# Changing a minibinder against eukaryotic translation initiation factor 6

The target was eukaryotic translation initiation factor 6: MAVRAQFENSNELGVFSRLTNSYCLVAIGGSENFYSVFESELGDVIPVVHASIAGTRIVGRLSAGNRKGLLVPSTTTDQELQHLRNSLPDSVKIQRIEERLSALGNVIACNDYVALVHPDIDRETQEIIRDVLEVEVFTQTIAGNVLVGSYCAISNQGGLVHPRTTVQDQDELSSLLQIPLVVRFV

The starting binder was: REVFEFESLEEIQEVAEELAEESKDDNFIVVLKVKFDDGSESIVLLAFSDDDDDGDDEPEITSAQFVDR

Folding the sequences together gives this model.
């Protein structure tokens, strides 16, 4: 089944949402068409939570998470954090972190077993990622770019990588992640 | 709703390309419900860029998110 929708003159799915295997965050302040995609397709599978992070709608760029946890930047307000704690399943750990690279969705790409992270992520942050998301953590680049969360998307079953990723790099990443990878369209 | 059986993400990409050609002038999201050969299932959300009339280039996947079931 395929459904089409438009996001506020933009198709920036990764900016305004964060999907995991146990919850979905969607940005507040969107249109009914925006929300209907998530509610109709995911609402019976996982909770769909309307949120803001750090007073913004860019929840996909500012958060990183998987079924076991959610990481948000230190600029996340107490009210936003409490809303997340009230709305997400009790099993999901929520951690506000002191990381200088605060666009967590750009610098972390993860599934439920592995996280790829920006090479300059603090070691303390890497330990928090390991503990909260319960993953193995690897520093990595994708097609030479350090913003791994923007240059790939991974699930437990497979993933997509940036088109400029070489075949050799794709094979190495696929072996590291233990999932098949496909390059995006040109 | 239909569940499509795909052997790979490449097959998902082919279906999404065909849908994108029908919607050449719009930015859009495709939601696919996928059943893999091992019986596992995923919901896949793909965002496409549909650039204005600047050529014959195929739409690009700009974002992907997954829910594994």
């Amino acid at each position: 089944m395929a459904v089409r929708a438009q996001f506020e003159n933009s198709n920036e799915l990764g900016v305004f949402s964060r999907l995991t295997n146990s919850y979905c965050l969607v940005a507040i302040g969107g249109s009914e068409n925006f929300y209907s995609v998530f509610e109709s397709e995911l609402g019976d599978v996982i909770p769909v939570v309307h949120a803001s992070i750090a007073g913004t709608r860019i929840v996909g760029r500012l958060s990183a998470g998987n079924r076991k946890g959610l990481l948000v930047p230190s600029t996340t307000t107490d009210q936003e954090l409490q809303h997340l704690r009230n709305s997400l399943p009790d099993s999901v750990k929520i951690q506000r972190i002191e990381e200088r690279l605060s666009a967590l969705g750009n610098v972390i790409a993860c599934n439920d077993y592995v996280a790829l992270v920006h090479p300059d992520i603090d070691r303390e942050t890497q330990e928090i990622i390991r503990d909260v998301l319960e993953v193995e953590v690897f520093t990595q680049t994708i097609a030479g770019n350090v913003l791994v969360g923007s240059y790939c998307a991974i699930s437990n079953q497979g993933g997509l990588v940036h088109p400029r990723t070489t075949v050799q790099d794709q094979d190495e990443l696929s072996s590291l992640l233990q999932i098949p990878l496909v390059v995006r369209f040109v | 709703r239909e569940v499509f059986e795909f052997e790979s993400l490449e097959e998902i990409q082919e279906v999404a390309e065909e849908l994108a050609e029908e919607s050449k002038d719009d930015n859009f999201i495709v939601v696919l419900k996928v059943k893999f050969d091992d019986g596992s299932e995923s919901i896949v959300l793909l965002a496409f860029s549909d650039d204005d009339d600047d050529g014959d280039d195929e739409p690009e996947i700009t974002s992907a998110q997954f829910v594994d079931r």

All structures and effects described here were predicted by computer and judged at the interface, with nothing measured.

## Round 1: Glu17 and Asp68

With glutamine in place of Glu17 and leucine in place of Asp68, the binder was inferior to the start by the score. These positions lay in its first helix and fourth strand, respectively. Neither design could be placed reliably on the target, so contacts offered no explanation.

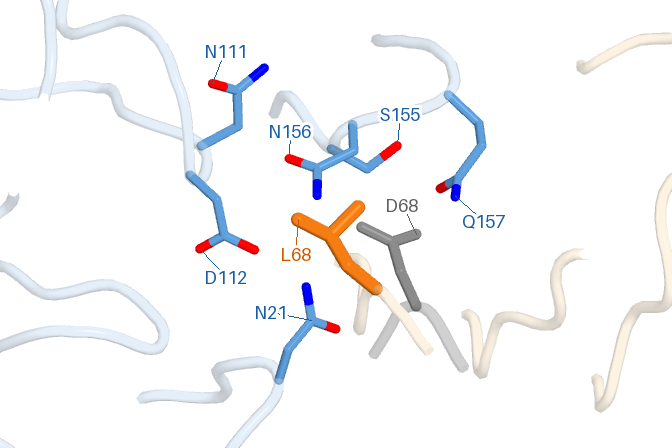
Leucine (orange) in place of Asp68 (gray), with target residues including Asn21 and Asn156 in blue. Dashes in these pictures mark polar contacts in a single prediction; the text counts only contacts that most of the models share.

## Round 2: Leu46 and Ile61

Phenylalanine in place of Leu46 and methionine in place of Ile61 left predicted binding about the same. This variant did have a defined placement, with third-strand Phe46 against the target's Leu160 and loop residue Met61 against its Arg184. The start nevertheless remained the running best.

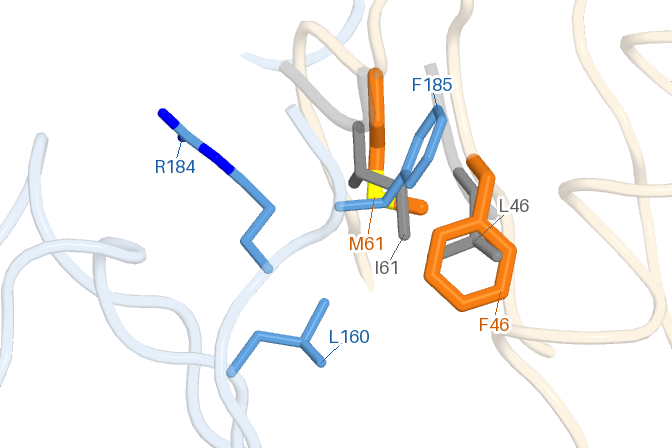
Phenylalanine in place of Leu46 and methionine in place of Ile61, with target Leu160, Arg184 and Phe185.

## Round 3: Ile43 and Asp68

Valine in place of Ile43, in the third strand, and serine in place of Asp68 reduced predicted binding. The binder's position was too uncertain to suggest why, and both changes were dropped.

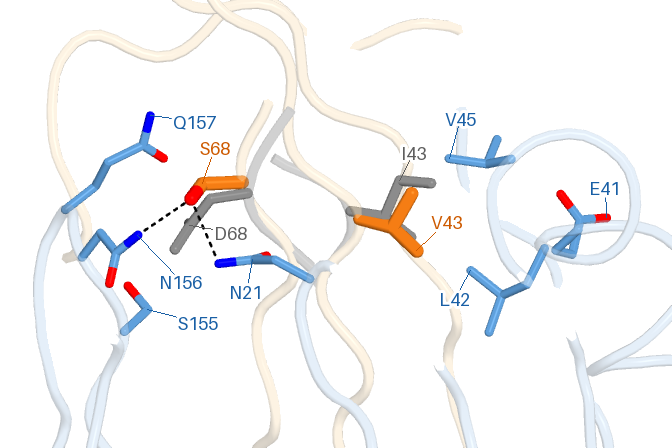
Valine in place of Ile43 and serine in place of Asp68, with target Asn21, Leu42 and Asn156.

## Round 4: Leu9 and Val67

With phenylalanine in place of Leu9 and leucine in place of Val67, the modelled interaction got stronger, giving a new running best.

Where the start had no dependable placement, Phe9 in the first helix now lay against target Gly158 and Gly159. Glycines leave backbone accessible to a flat ring. Leu67, in the fourth strand, nestled among target Leu19, Asn21, Val45 and Ile46, a mostly hydrophobic patch suited to leucine. Either change, or both, could have supplied the gain.

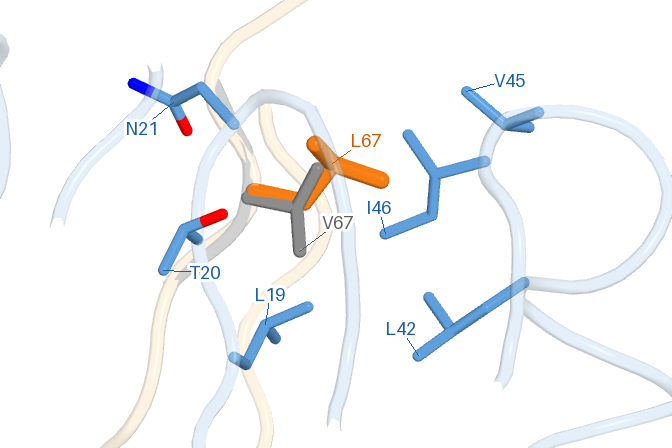
Leucine in place of Val67, with target Leu19, Asn21, Val45 and Ile46.

## Round 5: Ile43 and Ala64

Lysine in place of Ile43 and tryptophan in place of Ala64 weakened the modelled interaction and were discarded.

Ile43 had rested on target Leu42, whereas lysine hydrogen-bonded to the backbone of target Glu41. In the fourth strand, Ala64 had only grazed the target, while tryptophan pressed against its Leu160. Despite some new packing elsewhere, binder Glu17 lost its salt bridge to target Arg184, and binder Ile61 its backbone hydrogen bond to target Val186. The bulky ring may have disturbed that region, though lost hydrophobic contact at position 43 could also have mattered.

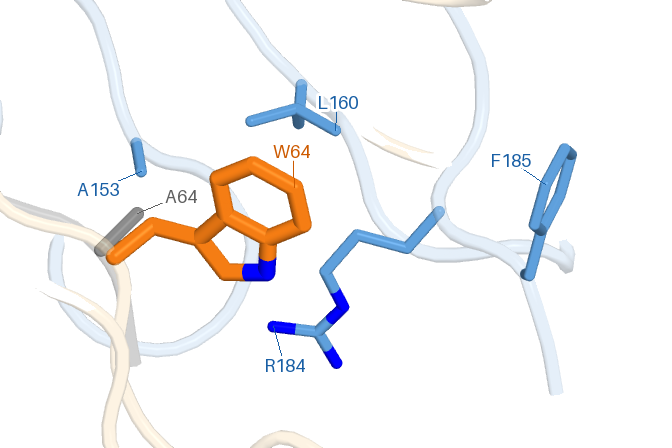
Tryptophan in place of Ala64, with target Ala153, Leu160, Arg184 and Phe185.

## Round 6: Arg1 and Gln13

Serine in place of Arg1 and alanine in place of Gln13 improved predicted binding, and both were carried forward.

The binder's first residue exchanged a hydrogen bond to target Ser40 and a salt bridge to target Glu41 for contact with target Met1. In the helix, Ala13 still touched target Arg184 but no longer reached Val182. Binder Lys33 gained a backbone hydrogen bond with target Met1, and binder Ile61 settled against target Leu160. The smaller side chains perhaps allowed a better overall fit.

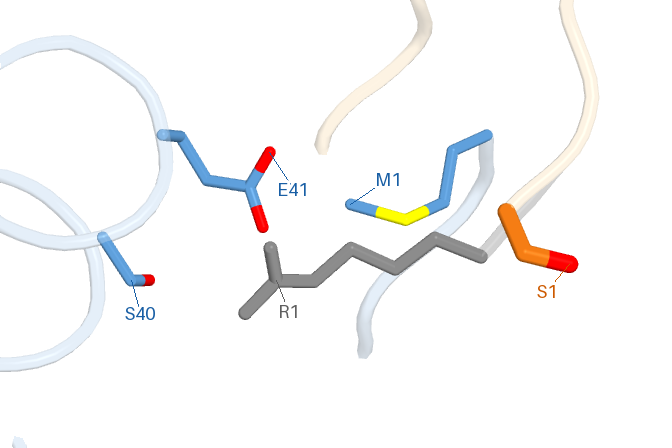
Serine in place of Arg1, with target Met1, Ser40 and Glu41.

## Round 7: Leu67

Phenylalanine in place of Leu67 made little difference to predicted binding. The ring kept leucine's partners and added target Leu42, while binder Arg69 lost touch with target Val45. The patch apparently accepted either hydrophobic side chain, and leucine stayed.

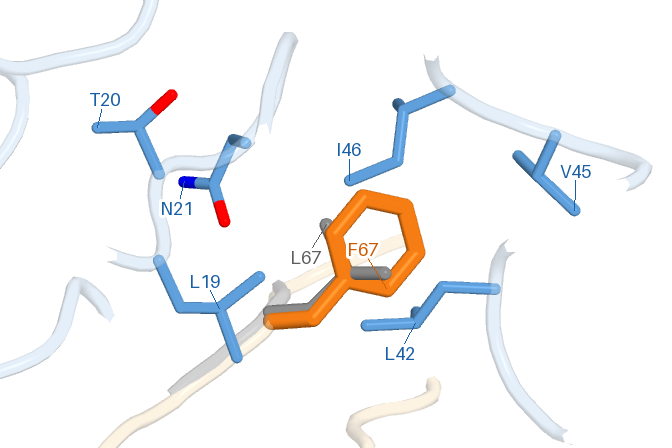
Phenylalanine in place of Leu67, with target Leu19, Leu42, Val45 and Ile46.

## Round 8: Asp25

With lysine in place of Asp25, predicted binding was essentially unchanged. This loop aspartate had formed a salt bridge with target Arg4, whereas the positively charged lysine found no lasting partner. Binder Ser23 also lost its hydrogen bond to that arginine, suggesting that these polar links contributed little overall. The running best kept Asp25.

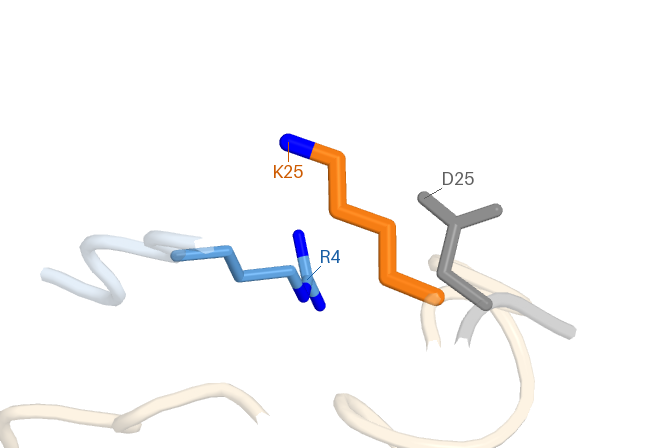
Lysine in place of Asp25, with target Arg4.

## Round 9: Ser23

Asparagine in place of Ser23 proved superior by the score and joined the running best.

This helix position gave up its hydrogen bond and packing with target Arg4 and merely brushed target Ala2, which hardly explained the gain. Elsewhere, binder Ile29 formed a backbone hydrogen bond with target Val3, while binder Glu2 and Phe4 lost contacts at the target's N-terminus. The benefit may have come indirectly from the altered backbone pairing.

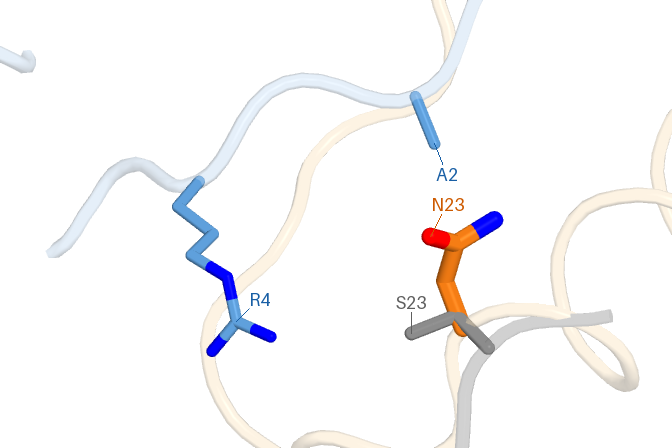
Asparagine in place of Ser23, with target Ala2 and Arg4.

## Round 10: Ser40 and Ala64

The binder received glutamine in place of Ser40 and glutamate in place of Ala64, and predicted binding fell. Neither was kept.

In the third strand, Gln40 touched target Gln157 without serine's hydrogen bond. Glu64 formed a salt bridge with target Arg184, but binder Glu17 lost its own, so one bridge seemingly just replaced another. Glu64 also brought charge against the target's nonpolar Ala153 and Leu160, a plausible further cost.

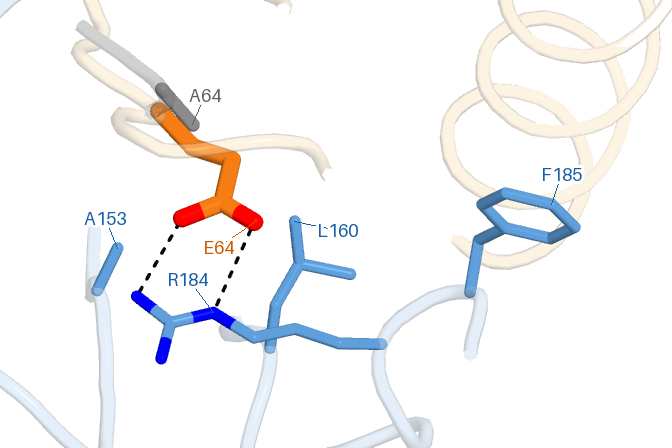
Glutamate in place of Ala64, with target Ala153, Leu160 and Arg184.

## Round 11: Phe9 and Ser42

Tryptophan in place of Phe9 and tyrosine in place of Ser42 made the modelled interaction much weaker, leaving the running best as it was.

Phe9 had covered the target from Gln157 through Leu160. Tryptophan shifted toward target Ser155 and left Gly159 and Leu160. Both new residues hydrogen-bonded to target Gln157, which third-strand Ser42 had scarcely reached, while binder Phe36 lost contact with it. Crowding there may have outweighed the added bonds.

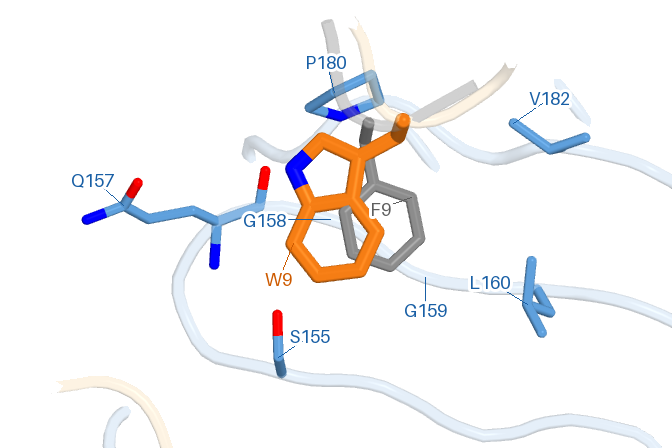
Tryptophan in place of Phe9, with target Ser155 and Gln157 through Leu160.

## Round 12: Leu45

Alanine in place of Leu45 left predicted binding about level and was not adopted. This third-strand position still touched target Leu13 but no longer reached Phe38. New contacts, including a hydrogen bond from binder Ser1 to target Glu41, may have compensated.

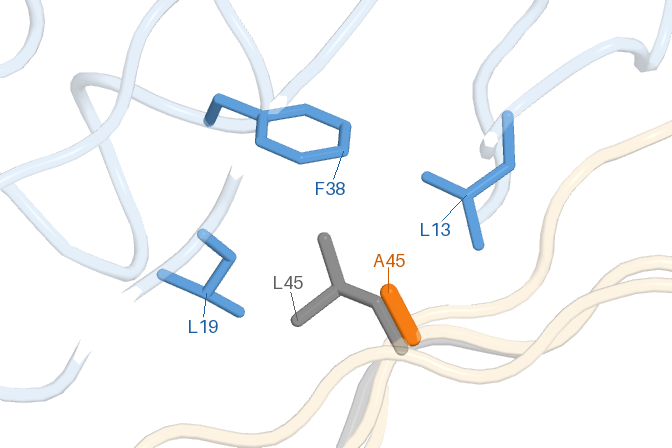
Alanine in place of Leu45, with target Leu13, Leu19 and Phe38.

## Round 13: Asn27 and Arg69

With arginine in place of Asn27 and tryptophan in place of Arg69, both in loops, the design was inferior by the score and was set aside.

Asn27 had leaned on target Gln6, but arginine only skimmed that area. Trp69 touched target Val45 as its predecessor had, yet neighbouring Asp68 lost its packing and a hydrogen bond with target Asn21. Either loss could have contributed.

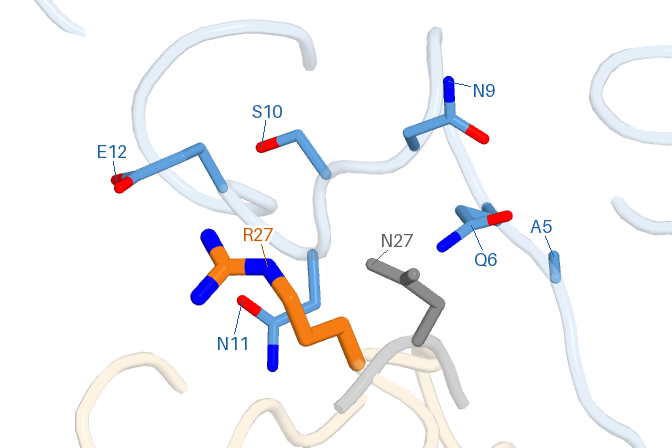
Arginine in place of Asn27, with target Gln6, Asn9, Ser10 and Asn11.

## Round 14: Asn27 and Gln65

Threonine in place of Asn27 and leucine in place of Gln65 strengthened the modelled interaction, and both entered the running best.

Thr27 lay against target Ala2 instead of Gln6. In the fourth strand, Leu65 gave up glutamine's hydrogen bond to the backbone of target Leu19 but packed among the target's Leu13, Leu19 and Phe38. Binder Phe66 and Leu67 also gained contact with target Leu160 and Leu42, respectively. Fuller hydrophobic burial was a plausible cause, although leucine's effect was not separated from threonine's.

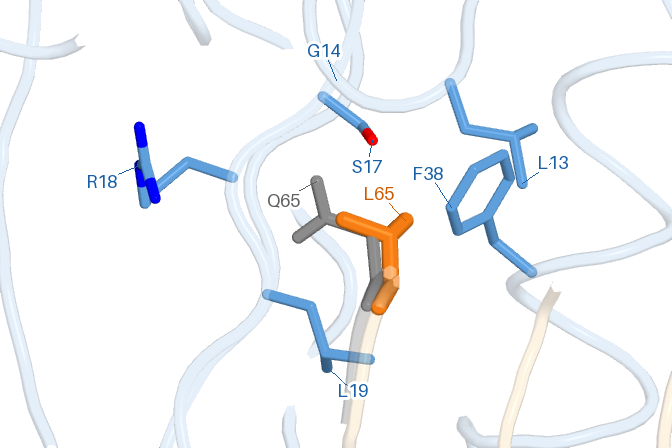
Leucine in place of Gln65, with target Leu13, Leu19 and Phe38.

## Round 15: Phe28 and Asp68

Leucine in place of Phe28 and leucine in place of Asp68 sharply reduced predicted binding, so neither was retained.

In the second strand, Leu28 kept a backbone hydrogen bond to target Asn11 but traded the ring's packing against target Arg4 and Asn11 for Ala2. Leu68 could bond through its backbone but could not reproduce aspartate's side-chain hydrogen bonds to target Asn21 and Asn156. Binder Glu10 also lost its salt bridge with target Arg184. Any of these losses might have mattered.

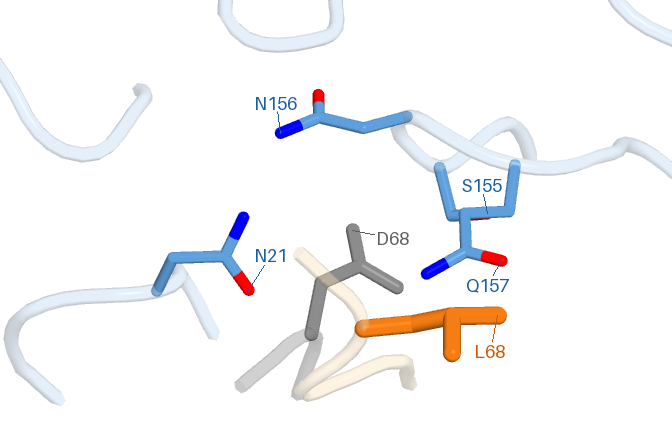
Leucine in place of Asp68, with target Asn21, Ser155, Asn156 and Gln157.

## What the target wants from a binder

The overall best came from round 14 and was far superior to the start by the score, with a confidently predicted interface. It carried Ser1, Phe9, Ala13, Asn23, Thr27, Leu65 and Leu67: SEVFEFESFEEIAEVAEELAEENKDDTFIVVLKVKFDDGSESIVLLAFSDDDDDGDDEPEITSALFLDR

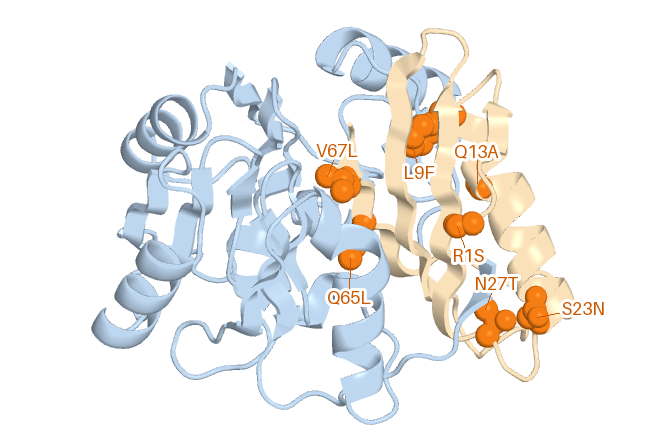
The final complex, with the target pale blue, the binder pale orange and side chains differing from the start as orange spheres.

The predictions favored a hydrophobic fourth strand: Leu65 against target Leu13, Leu19 and Phe38, Phe66 against target Ala153 and Leu160, and leucine or phenylalanine at 67 beside target Val45 and Ile46. In the helix, they favored Phe9 over target Gly158 and Gly159, a small Ala13, and Asn23, the only gain isolated by a single change.

The best model also paired the backbones of binder Ile29, Val31 and Ile61 with the target's chain ends. Acidic Glu10 and Glu17 bridged to target Arg184, aromatic Phe28 lay on target Arg4 and Asn11, and polar Asp68 bonded to target Asn21 and Asn156.

The predictions disfavored designs with tryptophan or glutamate at binder position 64, larger rings at 9 and 42, or replacements for Phe28 or Asp68, though all came from paired changes. Overall, they favored well-fitted nonpolar packing with backbone bonds preserved, and an added salt bridge or hydrogen bond did not assure stronger predicted binding.